Target, a CENP-V/GFA domain-containing protein from Microbulbifer: MKPLLGGCACGQVRYECTEGPLVQFICHCRDCQHTSGGAFMAFIFVPRDRLTYLSGSLHHYDVRAESGRELRRQFCSACGSPISAYWPGAPMVELLTVASLDDQSIFTPSHELWMSRAEDWHPVHPETIKFSEGPDEELVREPVRAYFAAREK

Starting minibinder: GVLKKYLDEEKKEFPGYEFSVDEDLADRIEEYFDKRYEELKEAEEEIDEEKYEKRVIYVLEMLMMEIDWDGDDEKYKNWSDEELEEFIEETLNQ

Predicted complex (target, then binder):
């Protein structure tokens, strides 16, 4: 499998991830709208210990997500491009913004979250399973657990 | 122990965040690993200290995710030692 490569708009932040994606979502929550500047955020989960930041500097902004979880959002310190995020409550994974990937065609979202915040002027993805708010936790938790369990063998 | 140090460092990084695995539950995880460690020493098995500590931290992180995403804190506060041991052994694929 080829590694996932990505970075910011200005080119200063670059990263490589040798595994993933583990989970792929579109989220319409207000925090994601603010972060993207649009109707939604698209992201993938990757194992944090397989993700390497190769260059550049990240600043962060910590926010209480609508789910109630603390989320550290990270962005390029030079150009402000949103790059990634992670939760202190699930520190083994990191979210990468799909917009930061060099090859966005790998993105195949299975679910759309926070449809209760989705804006009517933006059409939804035709093939995703829709959730009014956050996902069924098993949808996210199980693939992550399965990945790490397989690594422990 | 190693889990208290880990949690103390994470609390400095995220002040005000209430971690789902509290010190009591972390102590119970460490007690399991302390007992296991002594068993390995008594059996004269080689112990890679760095790898051992990573497994202890890994169990804490997986339990944090389990509790945080389940949302039923009372369930985990009421876990028997047997239930906790089953979780640890399943998590380590033992």
């Amino acid at each position: 499998m080829k590694p996932l490569l990505g970075g910011c708009a200005c080119g200063q932040v670059r990263y490589e991830c040798t595994e993933g994606p583990l989970v792929q979502f579109i989220c319409h929550c207000r925090d994601c709208q603010h972060t993207s500047g649009g109707a939604f955020m698209a992201f993938i989960f990757v194992p944090r210990d397989r993700l390497t930041y190769l260059s550049g500097s990240l600043h962060h902004y910590d926010v209480r997500a609508e789910s109630g979880r603390e989320l550290r959002r990270q962005f390029c310190s030079a150009c402000g491009s949103p790059i990634s995020a992670y939760w202190p409550g699930a520190p083994m994974v990191e979210l990468l913004t799909v917009a930061s990937l060099d090859d966005q065609s790998i993105f195949t979202p299975s679910h759309e979250l926070w449809m209760s915040r989705a804006e009517d002027w933006h059409p939804v993805h035709p093939e995703t399973i829709k959730f009014s708010e956050g996902p069924d936790e098993e949808l996210v938790r199980e693939p992550v657990r399965a990945y790490f369990a397989a690594r422990e063998k | 122990g190693v889990l208290k140090k880990y949690l103390d460092e994470e609390k400095k990084e995220f002040p005000g965040y209430e971690f789902s695995v509290d010190e009591d539950l972390a102590d119970r995880i460490e007690e399991y690993f302390d007992k296991r460690y002594e068993e390995l020493k008594e059996a004269e098995e080689e112990i890679d200290e760095e790898k051992y500590e990573k497994r202890v931290i890994y169990v804490l992180e997986m339990l944090m995710m389990e509790i945080d995403w389940d949302g039923d804190d009372e369930k985990y506060k009421n876990w028997s030692d047997e239930e906790l041991e089953e979780f640890i052994e399943e998590t380590l694929n033992q």

All structures here are computer models, and every effect on binding is predicted from them rather than measured.

## Variant 1: positions 55, 64 and 93

With R55S, M64L and N93D, the binder ranks worse than the starting design, which remains the baseline. Serine cannot keep Arg55's salt bridge to target Glu152, and Asp93 loses the packing against target Lys153. Leu64 still meets target Pro91, so the two lost contacts are the likelier cost.

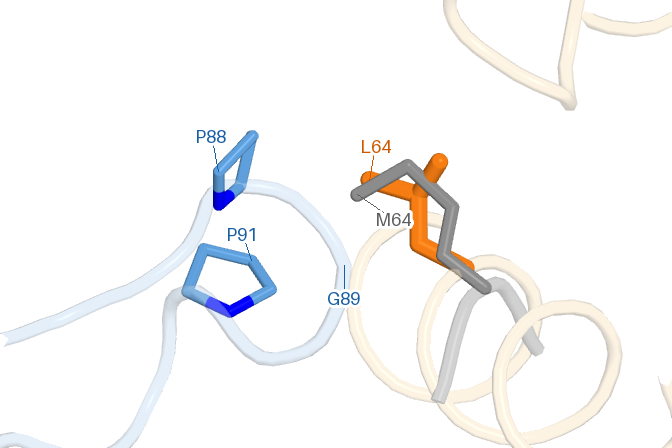
M64L beside target Pro88, Gly89 and Pro91, with the old side chain gray, the new one orange and target residues blue. Only one of the repeated predictions is pictured each time, with dashes for its possible hydrogen bonds; the discussion ignores those that don't recur across predictions.

## Variant 2: positions 68 and 94

D68W and Q94Y improve predicted binding, and both enter the baseline. Position 68, in the binder's third helix, gives up a salt bridge to target Arg69 but keeps its packing and backbone hydrogen bond there. The broad indole also covers the target's Trp87, Gly89 and Ala90, plausibly a better use of this largely nonpolar loop. The terminal Tyr94 makes no steady contact in this model.

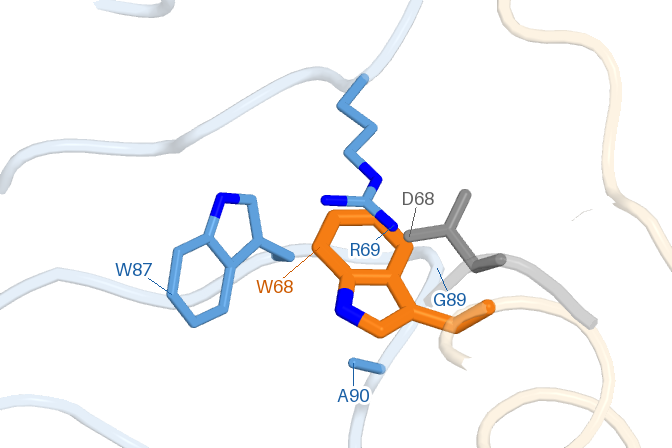
D68W with target Arg69, Trp87, Gly89 and Ala90.

## Variant 3: positions 17 and 64

The variant carrying Y17Q and M64E ranks far worse and is dropped. The binder's loop residue Tyr17 lies against target Glu70, Pro88 and Gly89, whereas glutamine retains only Pro88. Glu64 only grazes the target where methionine packs against its Gly89 and Pro91. The binder shifts and loses its contacts with target Arg72. Polar side chains seem poorly suited to this proline-rich surface.

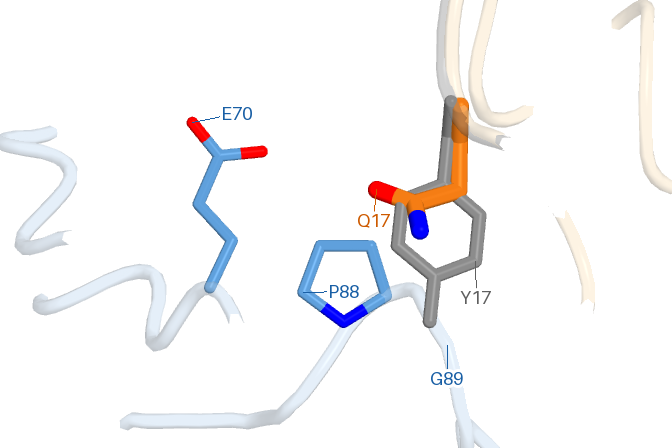
Y17Q near target Glu70, Pro88 and Gly89, with the old binder overlaid on the new pose.

## Variant 4: positions 58 and 61

Y58L with E61D is predicted to bind worse, so the baseline stands. Leu58 keeps target Glu152 and trades Met92 for Phe148 and Ala149. The shorter Asp61 retains target Met92 but no longer reaches Pro91. Binder Trp68 also loses its backbone hydrogen bond, suggesting that the helix sits less well.

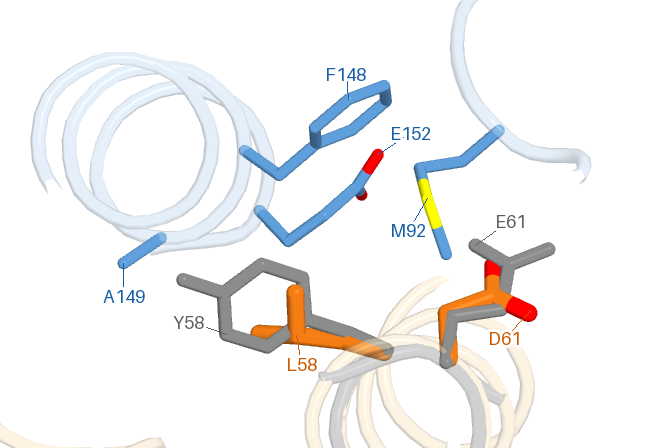
Y58L and E61D with target Met92, Phe148, Ala149 and Glu152, the old binder overlaid on the new pose.

## Variant 5: positions 14 and 66

F14M and E66T together rank worse and are not kept. The binder's Phe14 fits against target Arg72, Tyr86 and Pro88, and methionine, lacking a flat ring, loses Tyr86. Thr66 hydrogen-bonds to target Arg141 but forfeits glutamate's salt bridge to Arg145. Either loss could account for the result.

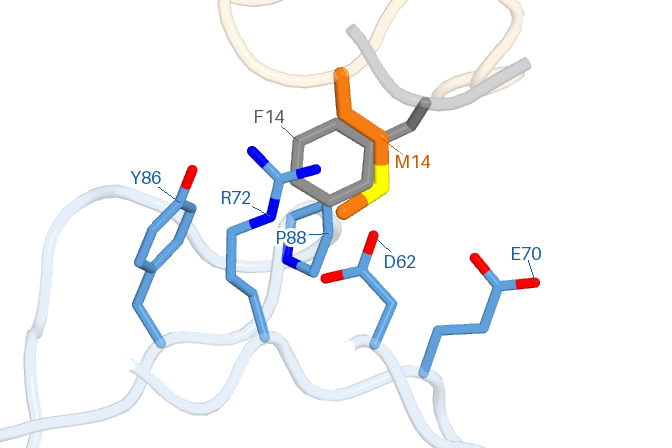
F14M among target Asp62, Glu70, Arg72, Tyr86 and Pro88.

## Variant 6: positions 10, 13 and 18

Combining E10R, E13P and E18D gives a design that ranks better and becomes the baseline. Arg10 gains packing on target Pro91, though it brings a like charge near target Arg48. Pro13 gives up the salt bridge to target Arg72 but keeps the backbone hydrogen bond, and may stiffen the binder's loop. Position 18 has no steady contact either way. No single change can take the credit.

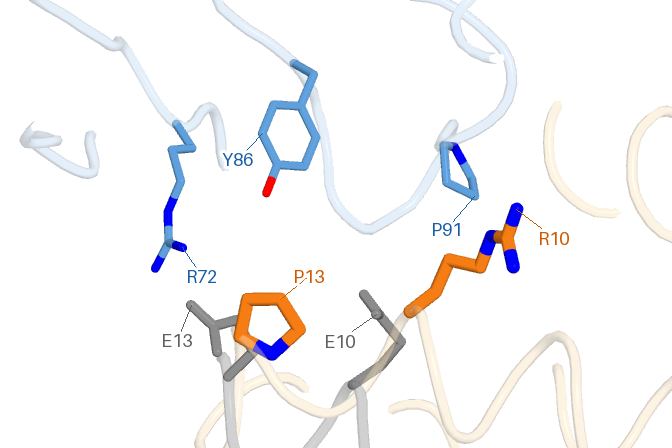
E13P and E10R with target Arg72, Tyr86 and Pro91.

## Variant 7: positions 13, 62 and 71

P13E, M62F and G71W leave the ranking about level, and the baseline is retained. Glu13 adds a hydrogen bond and packing with target Tyr86, while Phe62 meets target Arg145 and Phe148 just as methionine does. Trp71 newly reaches the target's Ser67, Gly68 and Arg69. Contacts lost by binder Tyr6, Tyr17 and Phe19 may offset these gains.

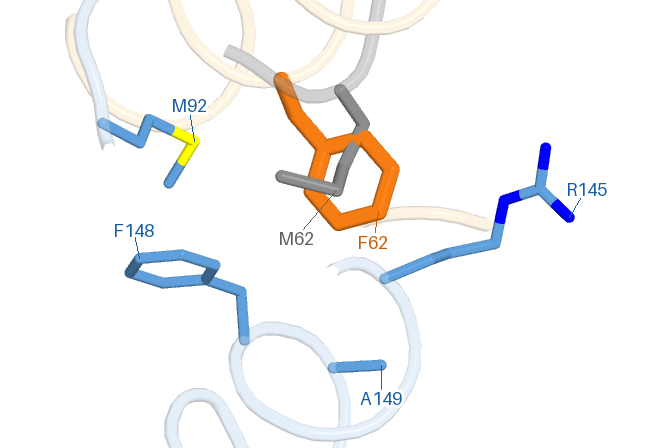
M62F with target Met92, Arg145, Phe148 and Ala149.

## Variant 8: positions 16 and 71

Predicted binding is essentially unchanged by G16N and G71W, and neither is carried forward. Position 16 still makes no steady contact. Unlike glycine, Trp71 hydrogen-bonds to the backbone of target Ser67 and rests against Gly68 and Arg69. For a second time, reaching this patch brings no net benefit.

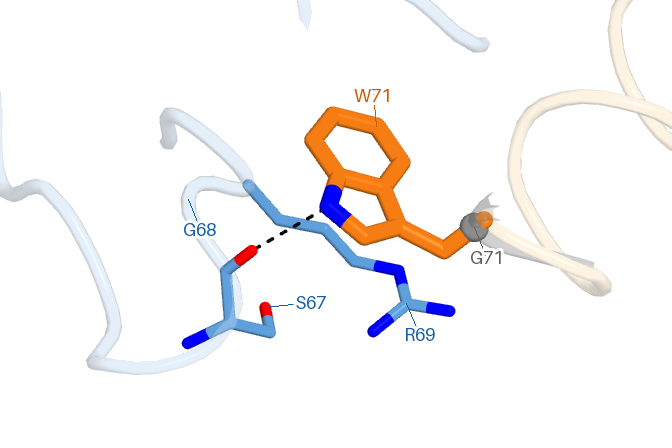
G71W beside target Ser67, Gly68 and Arg69.

## Variant 9: positions 65 and 90

The binder ranks better with M65L and E90D, and both join the baseline. Leu65 keeps methionine's contacts with target Met92, Arg141 and Val144 and adds Arg145. Its branched side chain may fit more snugly between the target's loop and helix. Position 90 only brushes target Arg145 with either acid, making leucine the more likely contributor.

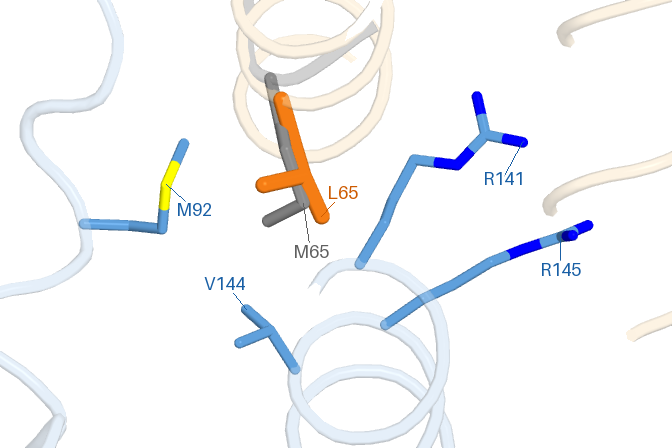
M65L with target Met92, Arg141, Val144 and Arg145.

## Variant 10: positions 65, 68 and 94

L65M, W68D and Y94N make predicted binding far worse and are discarded. Of leucine's partners on the target, Met65 keeps only Val144. Asp68 restores the salt bridge to target Arg69 but uncovers Trp87 and Gly89. In the current baseline, Tyr94 hydrogen-bonds to target Glu142 and packs along Arg145, Ala146 and Ala149, whereas Asn94 keeps just the backbone hydrogen bond to Lys153. The salt bridge apparently cannot replace so much packing.

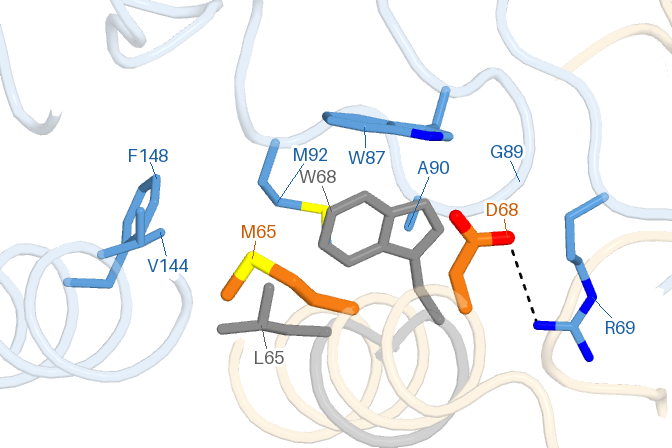
W68D and L65M with target Arg69, Trp87, Gly89, Ala90, Met92, Val144 and Phe148.

## Variant 11: positions 66, 68 and 94

A variant with E66W, W68F and Y94N ranks far worse, leaving the baseline in place. Trp66 replaces a salt bridge to target Arg141 with packing alone, and Asn94 scarcely touches the helix that tyrosine covers. Phe68 retains all of tryptophan's partners, which points toward positions 66 and 94 without clearing the smaller ring.

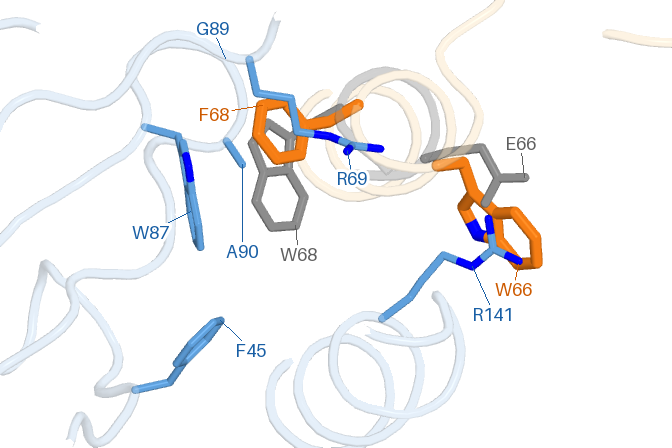
W68F and E66W with target Phe45, Arg69, Trp87, Gly89, Ala90 and Arg141.

## Variant 12: positions 14 and 62

F14M paired with M62K is predicted to bind far worse and is set aside. The model cannot place this binder reliably, so its contacts are unknown. Lysine would put a positive charge where Met62 packs against target Arg145 and Phe148. Since Met14 still allows a defined pose in variant 5, Lys62 is the stronger suspect.

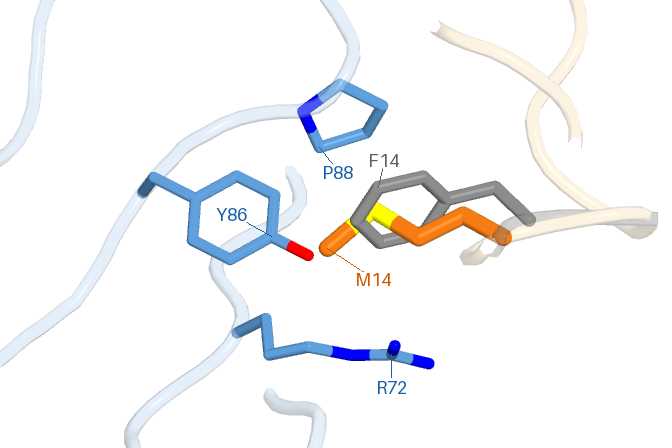
F14M near target Arg72, Tyr86 and Pro88, with the variant overlaid on the earlier design's pose.

## Variant 13: positions 58 and 68

With Y58F and W68E the design ranks worse, and the baseline holds. Phe58 still packs on target Phe148, Ala149 and Glu152, and Glu68 meets the same target residues as tryptophan. Binder Trp69 loses target Asp136, but the contacts otherwise do little to explain the decline. A carboxylate may simply cover the target's loop less favorably than an indole.

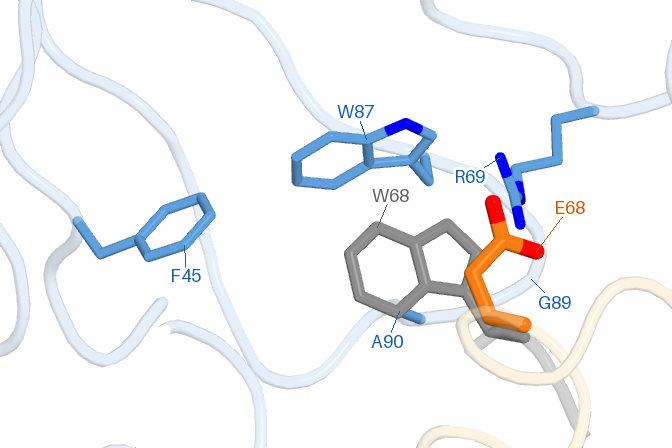
W68E with target Phe45, Arg69, Trp87, Gly89 and Ala90.

## Variant 14: positions 54, 58 and 68

K54R, Y58M and W68S rank far worse as a set, and none is kept. Arg54 forms a salt bridge to target Glu152, which lysine hardly reaches, and Met58 preserves tyrosine's partners. Ser68 hydrogen-bonds to the backbone of target Gly89 but loses all of tryptophan's packing, probably the main cost.

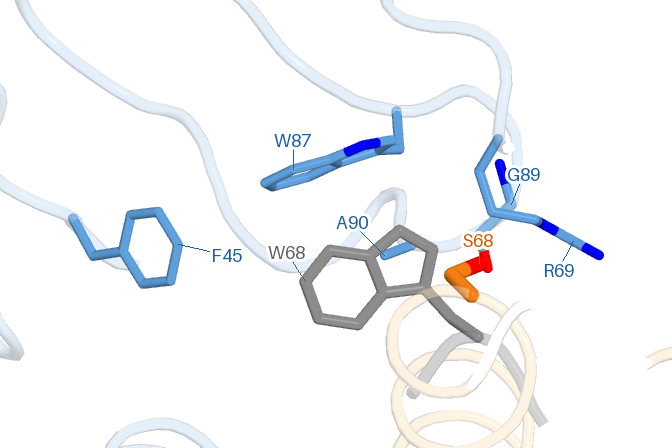
W68S with target Phe45, Arg69, Trp87, Gly89 and Ala90.

## Variant 15: positions 58 and 65

Y58K and L65E lead to far worse predicted binding and are not adopted. No dependable pose emerges. Both put charges at packing positions: Tyr58 against target Phe148 and Ala149, and Leu65 against target Met92 and Val144. Burying those charges is probably costly, even with target Glu152 and Arg141 nearby.

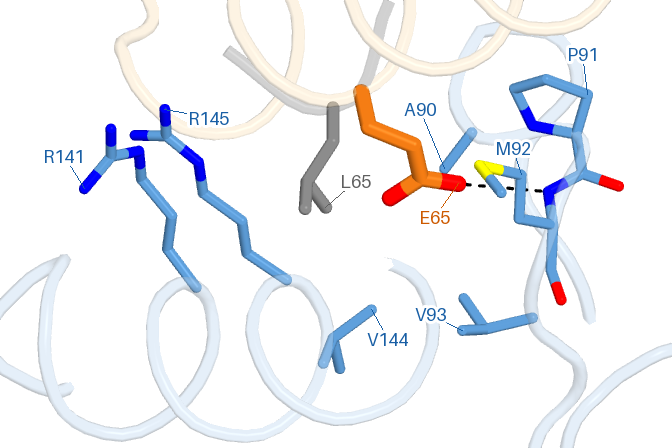
L65E with target Ala90, Pro91, Met92, Val93, Arg141, Val144 and Arg145.

## What the predictions favor

The best design overall is variant 9, which ranks far better than the start and has a confidently modeled interface. It carries E10R, E13P, E18D, M65L, D68W, E90D and Q94Y.

Final sequence: GVLKKYLDERKKPFPGYDFSVDEDLADRIEEYFDKRYEELKEAEEEIDEEKYEKRVIYVLEMLMLEIWWDGDDEKYKNWSDEELEEFIEDTLNY

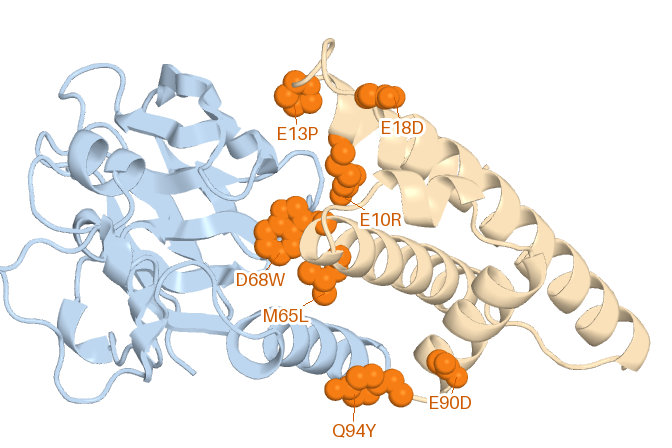
The final complex, with the target pale blue, the binder pale orange and side chains that differ from the start as orange spheres.

The predictions favor broad nonpolar coverage of two target surfaces. On the stretch from Tyr86 to Met92, the binder does best with aromatic rings at 14 and 17, a hydrophobic side chain at 64 and tryptophan at 68. Along the target helix from Glu137 to Glu152, the preferred set is Tyr58, methionine or phenylalanine at 62, Leu65 and Tyr94. Binder Trp69 also packs there, though it is never varied.

Around this packing, the models support keeping salt bridges from binder Arg55 to target Glu152 and from binder Glu66 to target Arg141, plus backbone hydrogen bonds to target Arg69 and Arg72. Because changes come in groups, these individual preferences are inferences. The predictions argue against charges at binder positions 58, 62, 64, 65 and 68, against shrinking the aromatic side chains, and against giving up packing for an extra polar contact.